The starting design was a 78-residue minibinder, modelled with three strands and a loop lying against the target, (4S)-4-hydroxy-5-phosphonooxypentane-2,3-dione isomerase from Pseudomonadota. All structures and binding outcomes described here were computed, not measured.

Target sequence: MTRFAILVTITLKPGMAEEFKPHILANAEAAVRNEADCHQFNVLQSENDPDTFFLYEVYTDSAALAVHRETPHYKKCRADIGDMVAKRNIQPVIMLNP

Starting design: MTGEEFLEALENAFHKKAPEIEAKFHGVLAEKSGALEVDIFFQVNGKTKIKALDVPKSEYAYYLSEEFIDELIKEVKQ

In silico complex, binder last:
Amino acid sequence: MTRFAILVTITLKPGMAEEFKPHILANAEAAVRNEADCHQFNVLQSENDPDTFFLYEVYTDSAALAVHRETPHYKKCRADIGDMVAKRNIQPVIMLNP
Amino acid sequence: MTGEEFLEALENAFHKKAPEIEAKFHGVLAEKSGALEVDIFFQVNGKTKIKALDVPKSEYAYYLSEEFIDELIKEVKQ
């Protein structure tokens, strides 16, 4: 069974890391709790640049990611953090192990 | 132009230049600035590619420009 996974890199505007954390952590928790097809949502902070974050997200398929983006918790998170973010990159990846 | 009207215009501009590329556009407005955070899902050769854009309202014209759309198509086809 092959899952759909993405690696997200979020580069924040300088100094926004502490303000960013509670929002992204709340979204991650809500996704895993409330979305049957969101299987994993890890939030990682770069040790070399505290304003850079990585998200590792695993879904049943790409349609499940589309559903995630329509949820109230996702929309609230993106609205709240949108002015903190300088850059986002989203890379679909192949999970080679379960 | 609202973020919703911009998103529709962006989608239409892309489709006009690259009708062969299946693409779905999603957008969320940032709370304070109203910048539009766009995720585009492309289906290319059976694979999903995703492009993230963060579009301030002042930059809507650039993202609707032929220059940007051509660059986006080039990137998707890589």

The binder's first strand rested His26, Val28 and Ala30 on the target's helical surface, and the following loop hydrogen-bonded to target Ala79 and Asp83. On the second strand, Glu37 formed a salt bridge with target Arg78, and Asp39 with Arg69 and Arg88. The third strand set Thr48 and Ile50 against target Phe4, Ile90 and Pro92. Each trial mutated the current lead, initially this design, and only improvements were carried forward.

## Trial 1: Gln43→Glu

Judged against the starting design, the Gln43→Glu variant's predicted hold on the target was neither firmer nor looser. Gln43, on the binder's second strand, had no consistent contact, and the glutamate only grazed target Ser62. The added charge apparently found little to engage.

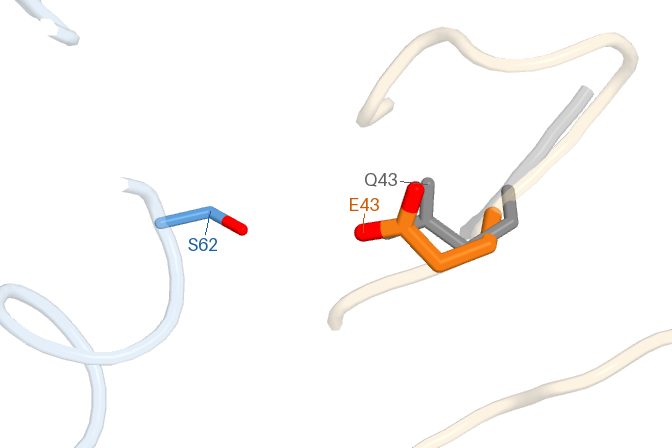
Binder Gln43→Glu near target Ser62, with the old side chain in gray, the new one in orange and target residues in blue. These views use one predicted model apiece and draw its polar contacts as dashes; the text follows the consensus of the predictions, so the two can differ.

## Trial 2: Ser33→Asp + Asp39→Val

Ser33→Asp + Asp39→Val was expected to weaken binding greatly. No reliable pose emerged. Binder Ser33, in the loop, had hydrogen-bonded to target Asp83, which an aspartate might repel. Valine at position 39 could not reproduce the salt bridges to target Arg69 and Arg88 or the hydrogen bond to Tyr74. Either mutation could have been responsible.

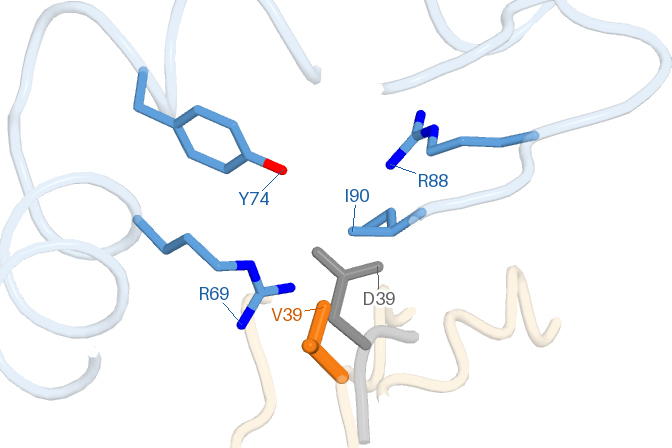
Binder Asp39→Val with target Arg69, Tyr74, Arg88 and Ile90.

## Trial 3: Ile50→Tyr

With Ile50→Tyr, the binder was predicted to bind more weakly than the current lead. The tyrosine kept isoleucine's contacts with target Ile90 and Pro92 and also reached Phe4 and Leu65. Elsewhere, however, binder Glu31 lost its backbone hydrogen bond to target Ala79, and binder Ala30 left Gly82. The larger ring may have shifted the binder at the loop's expense.

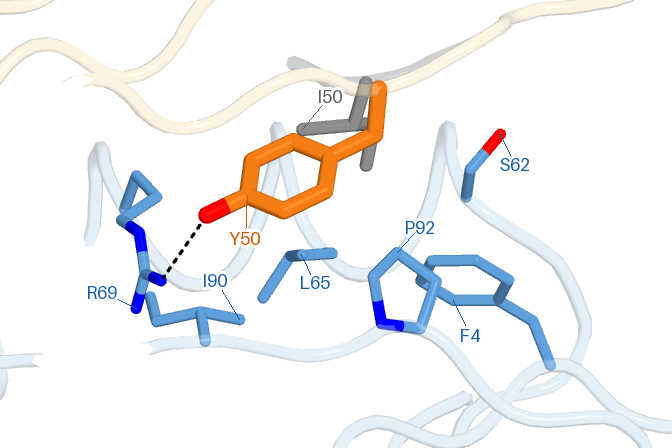
Binder Ile50→Tyr with target Phe4, Leu65, Ile90 and Pro92, the old binder superimposed on the new pose.

## Trial 4: Glu31→Lys

Glu31→Lys gave a firmer modelled hold, and this variant became the current lead. In the binder's loop, Glu31 had placed a negative charge near target Asp80. Lysine formed a salt bridge with that aspartate while preserving the backbone hydrogen bond to Ala79. Turning a repulsion into an attraction probably explained the gain.

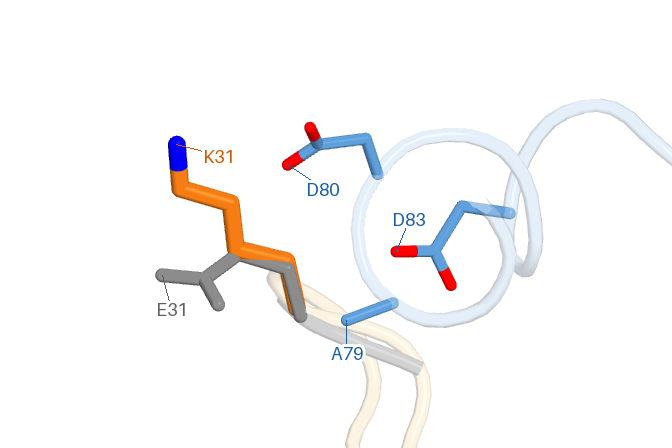
Binder Glu31→Lys with target Ala79, Asp80 and Asp83.

## Trial 5: Phe41→Gln + Gln43→Glu

Phe41→Gln + Gln43→Glu was expected to strengthen binding, and both mutations were carried forward. Binder Phe41 had lain against target Leu65 and Arg69, whereas glutamine hydrogen-bonded to Arg69 and to the backbone of Ser62. Binder Glu43 also hydrogen-bonded to Ser62, suggesting that this patch suited polar partners. Since Gln43→Glu alone had been neutral, Gln41 probably mattered, either by itself or by helping the glutamate reach its partner.

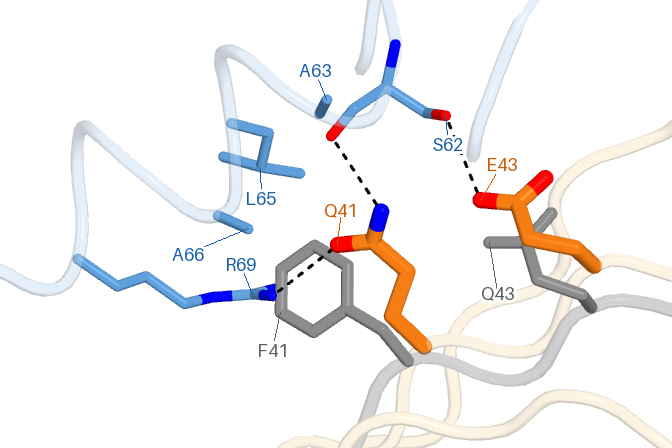
Binder Phe41→Gln + Gln43→Glu with target Ser62, Leu65, Ala66 and Arg69.

## Trial 6: His26→Tyr + Lys31→Pro

The His26→Tyr + Lys31→Pro variant was predicted to bind about as strongly as the current lead, and neither mutation was kept. Tyrosine extended histidine's contact with target Arg69 to Ala66 and Glu70. Binder Lys31, which in this model met target Gly82 and hydrogen-bonded to the Val85 backbone, gave way to a proline that merely brushed Ala79 and Asp83. A gain and a loss may have cancelled, though the trial could not separate them.

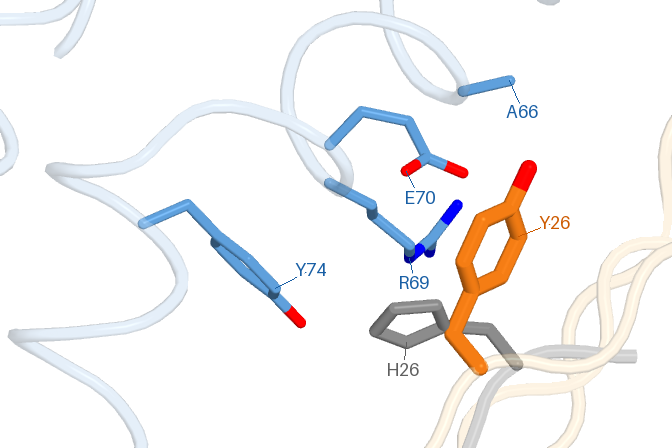
Binder His26→Tyr with target Ala66, Arg69, Glu70 and Tyr74.

## Trial 7: Ala30→Gln

Relative to the current lead, Ala30→Gln loosened the predicted hold. The alanine, on the binder's first strand, had rested on target Ala79. Glutamine instead lay against Gly82 and hydrogen-bonded to its backbone. The contacts gave no clear reason for the decline, although a long side chain may fit poorly so close to a helix.

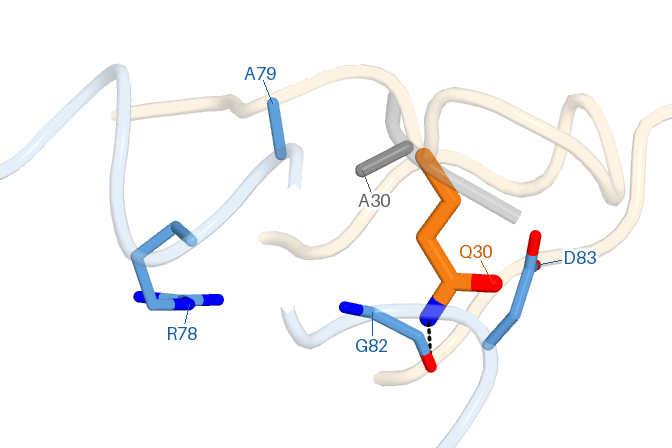
Binder Ala30→Gln with target Arg78, Ala79, Gly82 and Asp83.

## Trial 8: Asp39→Glu

Asp39→Glu was expected to weaken binding. The longer acid retained the salt bridges to target Arg69 and Arg88 and added one to Arg78, but neighbouring binder Glu37 lost its bridge to Arg88. Charge alone therefore seemed insufficient, and the shorter aspartate may have fitted better among the arginines.

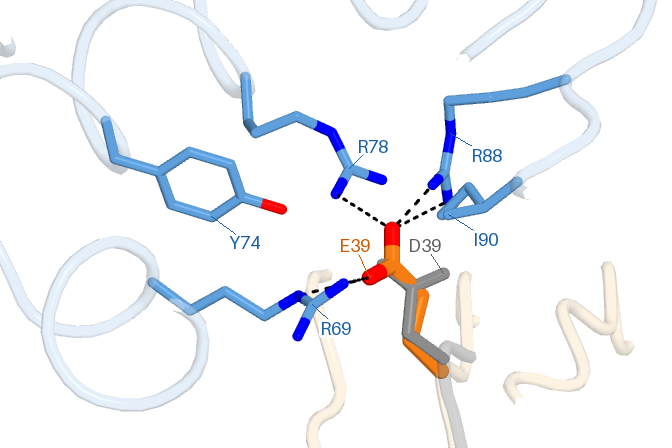
Binder Asp39→Glu with target Arg69, Tyr74, Arg78 and Arg88.

## Trial 9: Glu43→Met

With Glu43→Met, computed binding was weaker than that of the current lead. The glutamate's hydrogen bond to target Ser62 was replaced by a glancing contact. Methionine is a poor partner for a hydroxyl, and the result suggested that this bond was useful once binder Gln41 was in place.

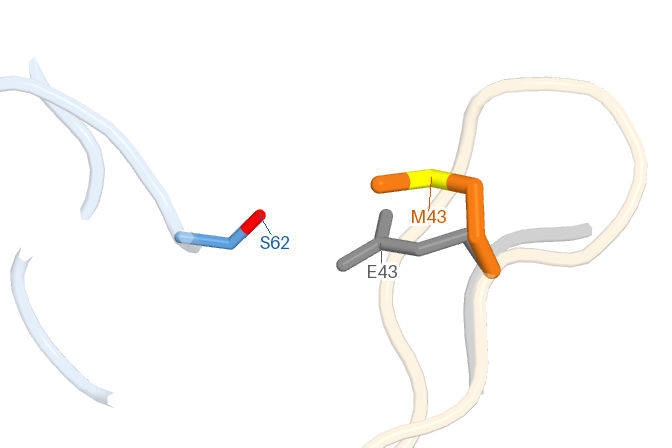
Binder Glu43→Met beside target Ser62.

## Trial 10: Asp39→Glu + Ile50→Leu

The predicted hold of the Asp39→Glu + Ile50→Leu variant was far looser than the current lead's. Binder Glu39 again bridged all three target arginines and now hydrogen-bonded to Tyr74, while Leu50 added target Ile6 and Leu65 to Ile90 and Pro92. These extra contacts did not explain the loss. It exceeded that of Asp39→Glu alone, so leucine probably added a cost, at least in this pairing, perhaps because β-branched isoleucine better suits a strand.

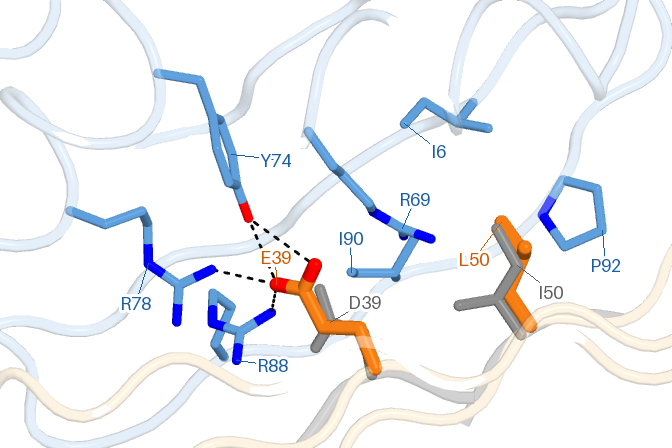
Binder Asp39→Glu + Ile50→Leu with target Ile6, Arg69, Arg78, Arg88, Ile90 and Pro92.

## Trial 11: His26→Phe

His26→Phe was expected to strengthen binding greatly, and the variant became the current lead. Histidine had touched only target Arg69, whereas phenylalanine spanned Ala66, Arg69 and Glu70. Along the same strand, binder Val28 gained contacts with target Lys75 and Ala79, and binder Ala30 moved from Ala79 to Gly82. The nonpolar ring probably covered the alanine and the aliphatic parts of the charged residues well. Tyrosine had reached the same three residues without a net gain, but its hydroxyl or the accompanying Pro31 could have offset the benefit.

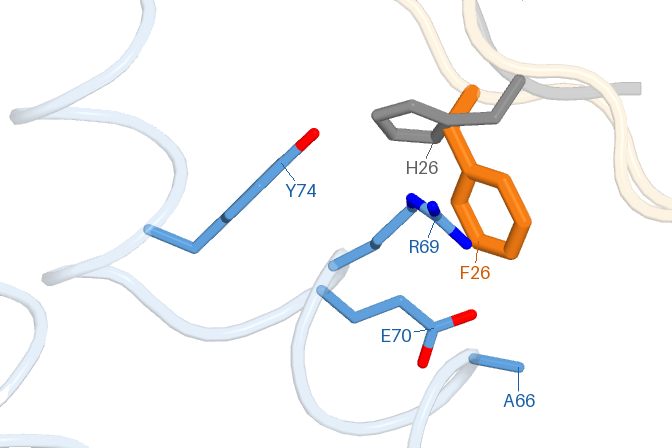
Binder His26→Phe with target Ala66, Arg69, Glu70 and Tyr74.

## Trial 12: Ala30→Ile + Lys31→Tyr

The Ala30→Ile + Lys31→Tyr variant was predicted to bind far more weakly than the current lead. It could not be placed on the target with confidence. Isoleucine added bulk where binder Ala30 had sat against target Gly82, and tyrosine removed the charge that paired with target Asp80. Crowding and the lost salt bridge were both plausible causes.

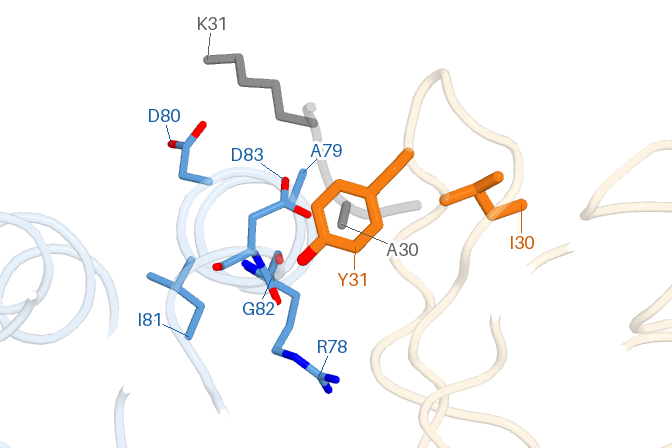
Binder Ala30→Ile + Lys31→Tyr with target Ala79, Asp80, Gly82 and Asp83, the variant superimposed on the earlier design's pose.

## Trial 13: Ser33→Trp

Ser33→Trp left the modelled hold far looser. Here too, no dependable pose was found. The binder's serine had hydrogen-bonded to target Asp83 through both backbone and side chain. Tryptophan lacks the hydroxyl and is much larger, so this single mutation suggested that the loop needed a small hydrogen-bond donor there.

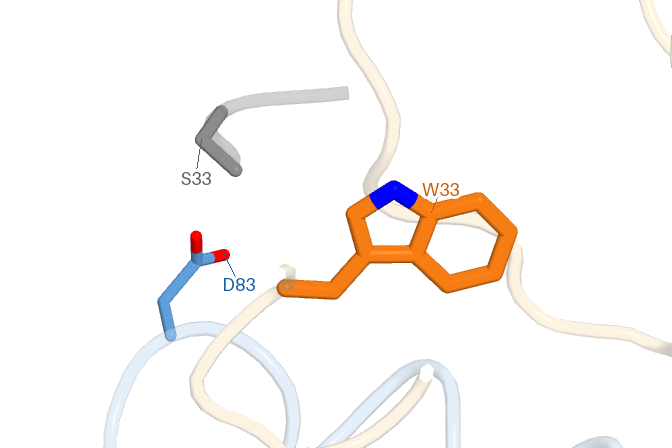
Binder Ser33→Trp beside target Asp83, the variant superimposed on the earlier design's pose.

## Trial 14: Lys49→Tyr

Lys49→Tyr was expected to leave binding essentially unchanged and was not retained. The lysine had only skimmed target Pro92, and tyrosine made no lasting contact. Because side chains alternate along a strand, position 49 probably faced away from the surface engaged by binder Thr48 and Ile50.

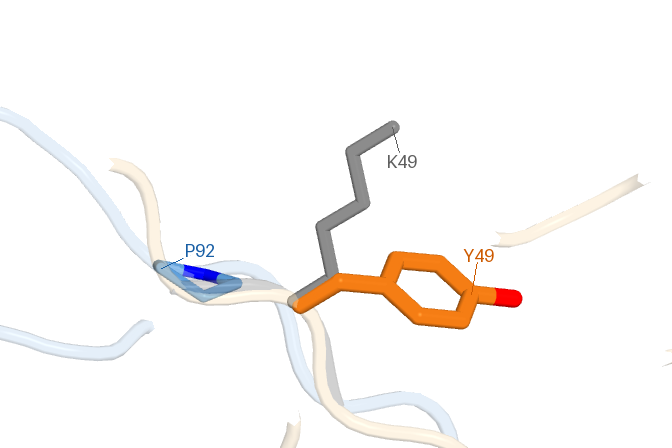
Binder Lys49→Tyr near target Pro92.

## Trial 15: Leu29→Trp + Asp39→Tyr

With Leu29→Trp + Asp39→Tyr, predicted binding fell far below that of the current lead. The complex had no well-defined arrangement. Binder Leu29 had scarcely met target Ala79, whereas Asp39 had bridged target Arg69, Arg78 and Arg88. Replacing that charge with a bulky ring was the likelier cause, although the tryptophan could also have interfered.

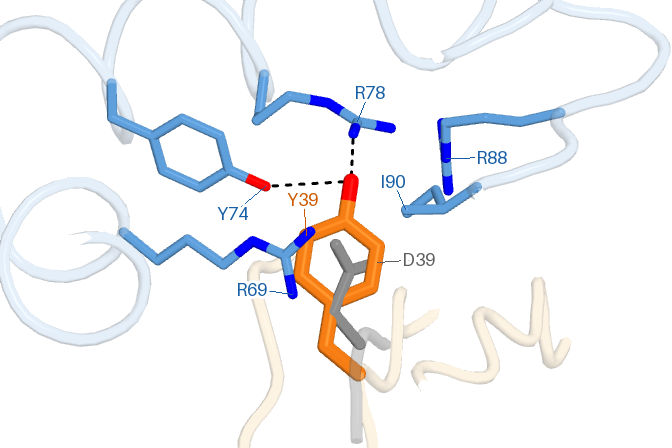
Binder Asp39→Tyr with target Arg69, Tyr74, Arg78 and Arg88.

## Trial 16: Thr48→Met

Compared with the current lead, Thr48→Met had a looser computed hold. On the binder's third strand, threonine had touched target Phe4 and Ser62. Methionine kept Phe4 but exchanged Ser62 for Pro92, and binder Glu43 lost its hydrogen bond to Ser62. The compact threonine may have helped to keep that polar patch in register.

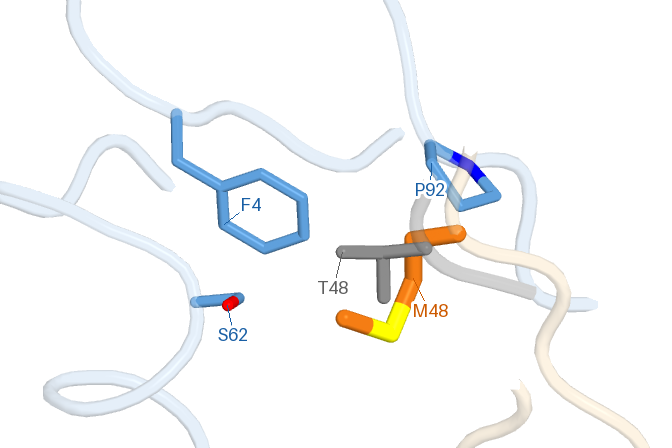
Binder Thr48→Met with target Phe4, Ser62 and Pro92.

## Trial 17: Val28→Ala

Val28→Ala was expected to weaken binding. The binder's valine had fitted against target Lys75, Arg78 and Ala79, while alanine reached only Arg78. Removing two methyl groups probably left this part of the helix poorly covered.

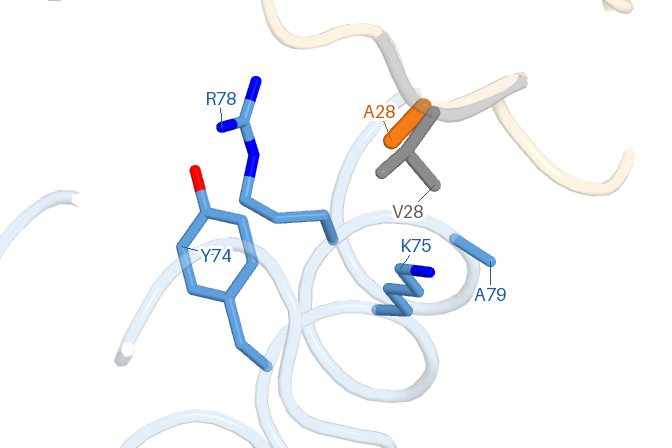
Binder Val28→Ala with target Tyr74, Lys75, Arg78 and Ala79.

## The final design

The best design overall came from trial 11 and carried His26→Phe + Glu31→Lys + Phe41→Gln + Gln43→Glu. Its interface was modelled with confidence, and it was predicted to bind far more strongly than the starting design.

Final design: MTGEEFLEALENAFHKKAPEIEAKFFGVLAKKSGALEVDIQFEVNGKTKIKALDVPKSEYAYYLSEEFIDELIKEVKQ

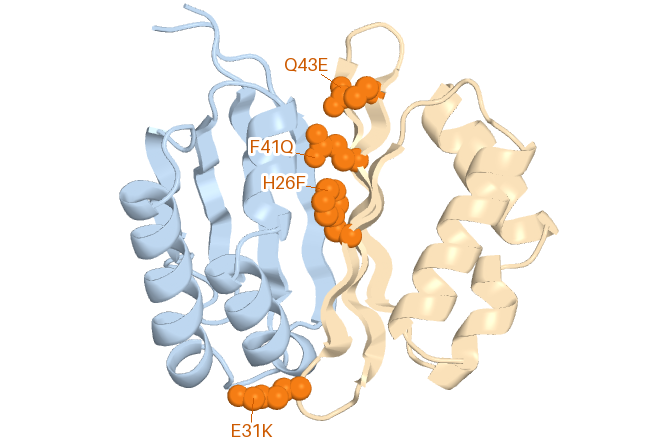
The whole final complex, with the target in pale blue, the binder in pale orange and the side chains that differ from the start as orange spheres.

## What the target wants from a binder

Along the target's helices, the predictions favored close nonpolar packing: phenylalanine at binder position 26 over Ala66, Arg69 and Glu70, valine at 28 against Lys75, Arg78 and Ala79, and a small alanine at 30 beside Gly82. Against the target's strands, they favored the β-branched Thr48 near Phe4 and Ile50 on Ile90 and Pro92.

Elsewhere they favored matched charges and hydrogen bonds. The binder's loop did best with lysine at 31 facing target Asp80 and serine at 33 on Asp83. Aspartate at 39, accompanied by Glu37, suited the cluster of target Arg69, Arg78 and Arg88, while the binder's Gln41 and Glu43 together suited target Ser62.

The models argued against an acid at binder position 31, added bulk at 30 or 33, a smaller residue at 28, and methionine at 43 or 48. No variant replacing Asp39 or Ile50 matched the lead it came from, even when it touched more of the target, so additional contacts alone did not signal stronger predicted binding.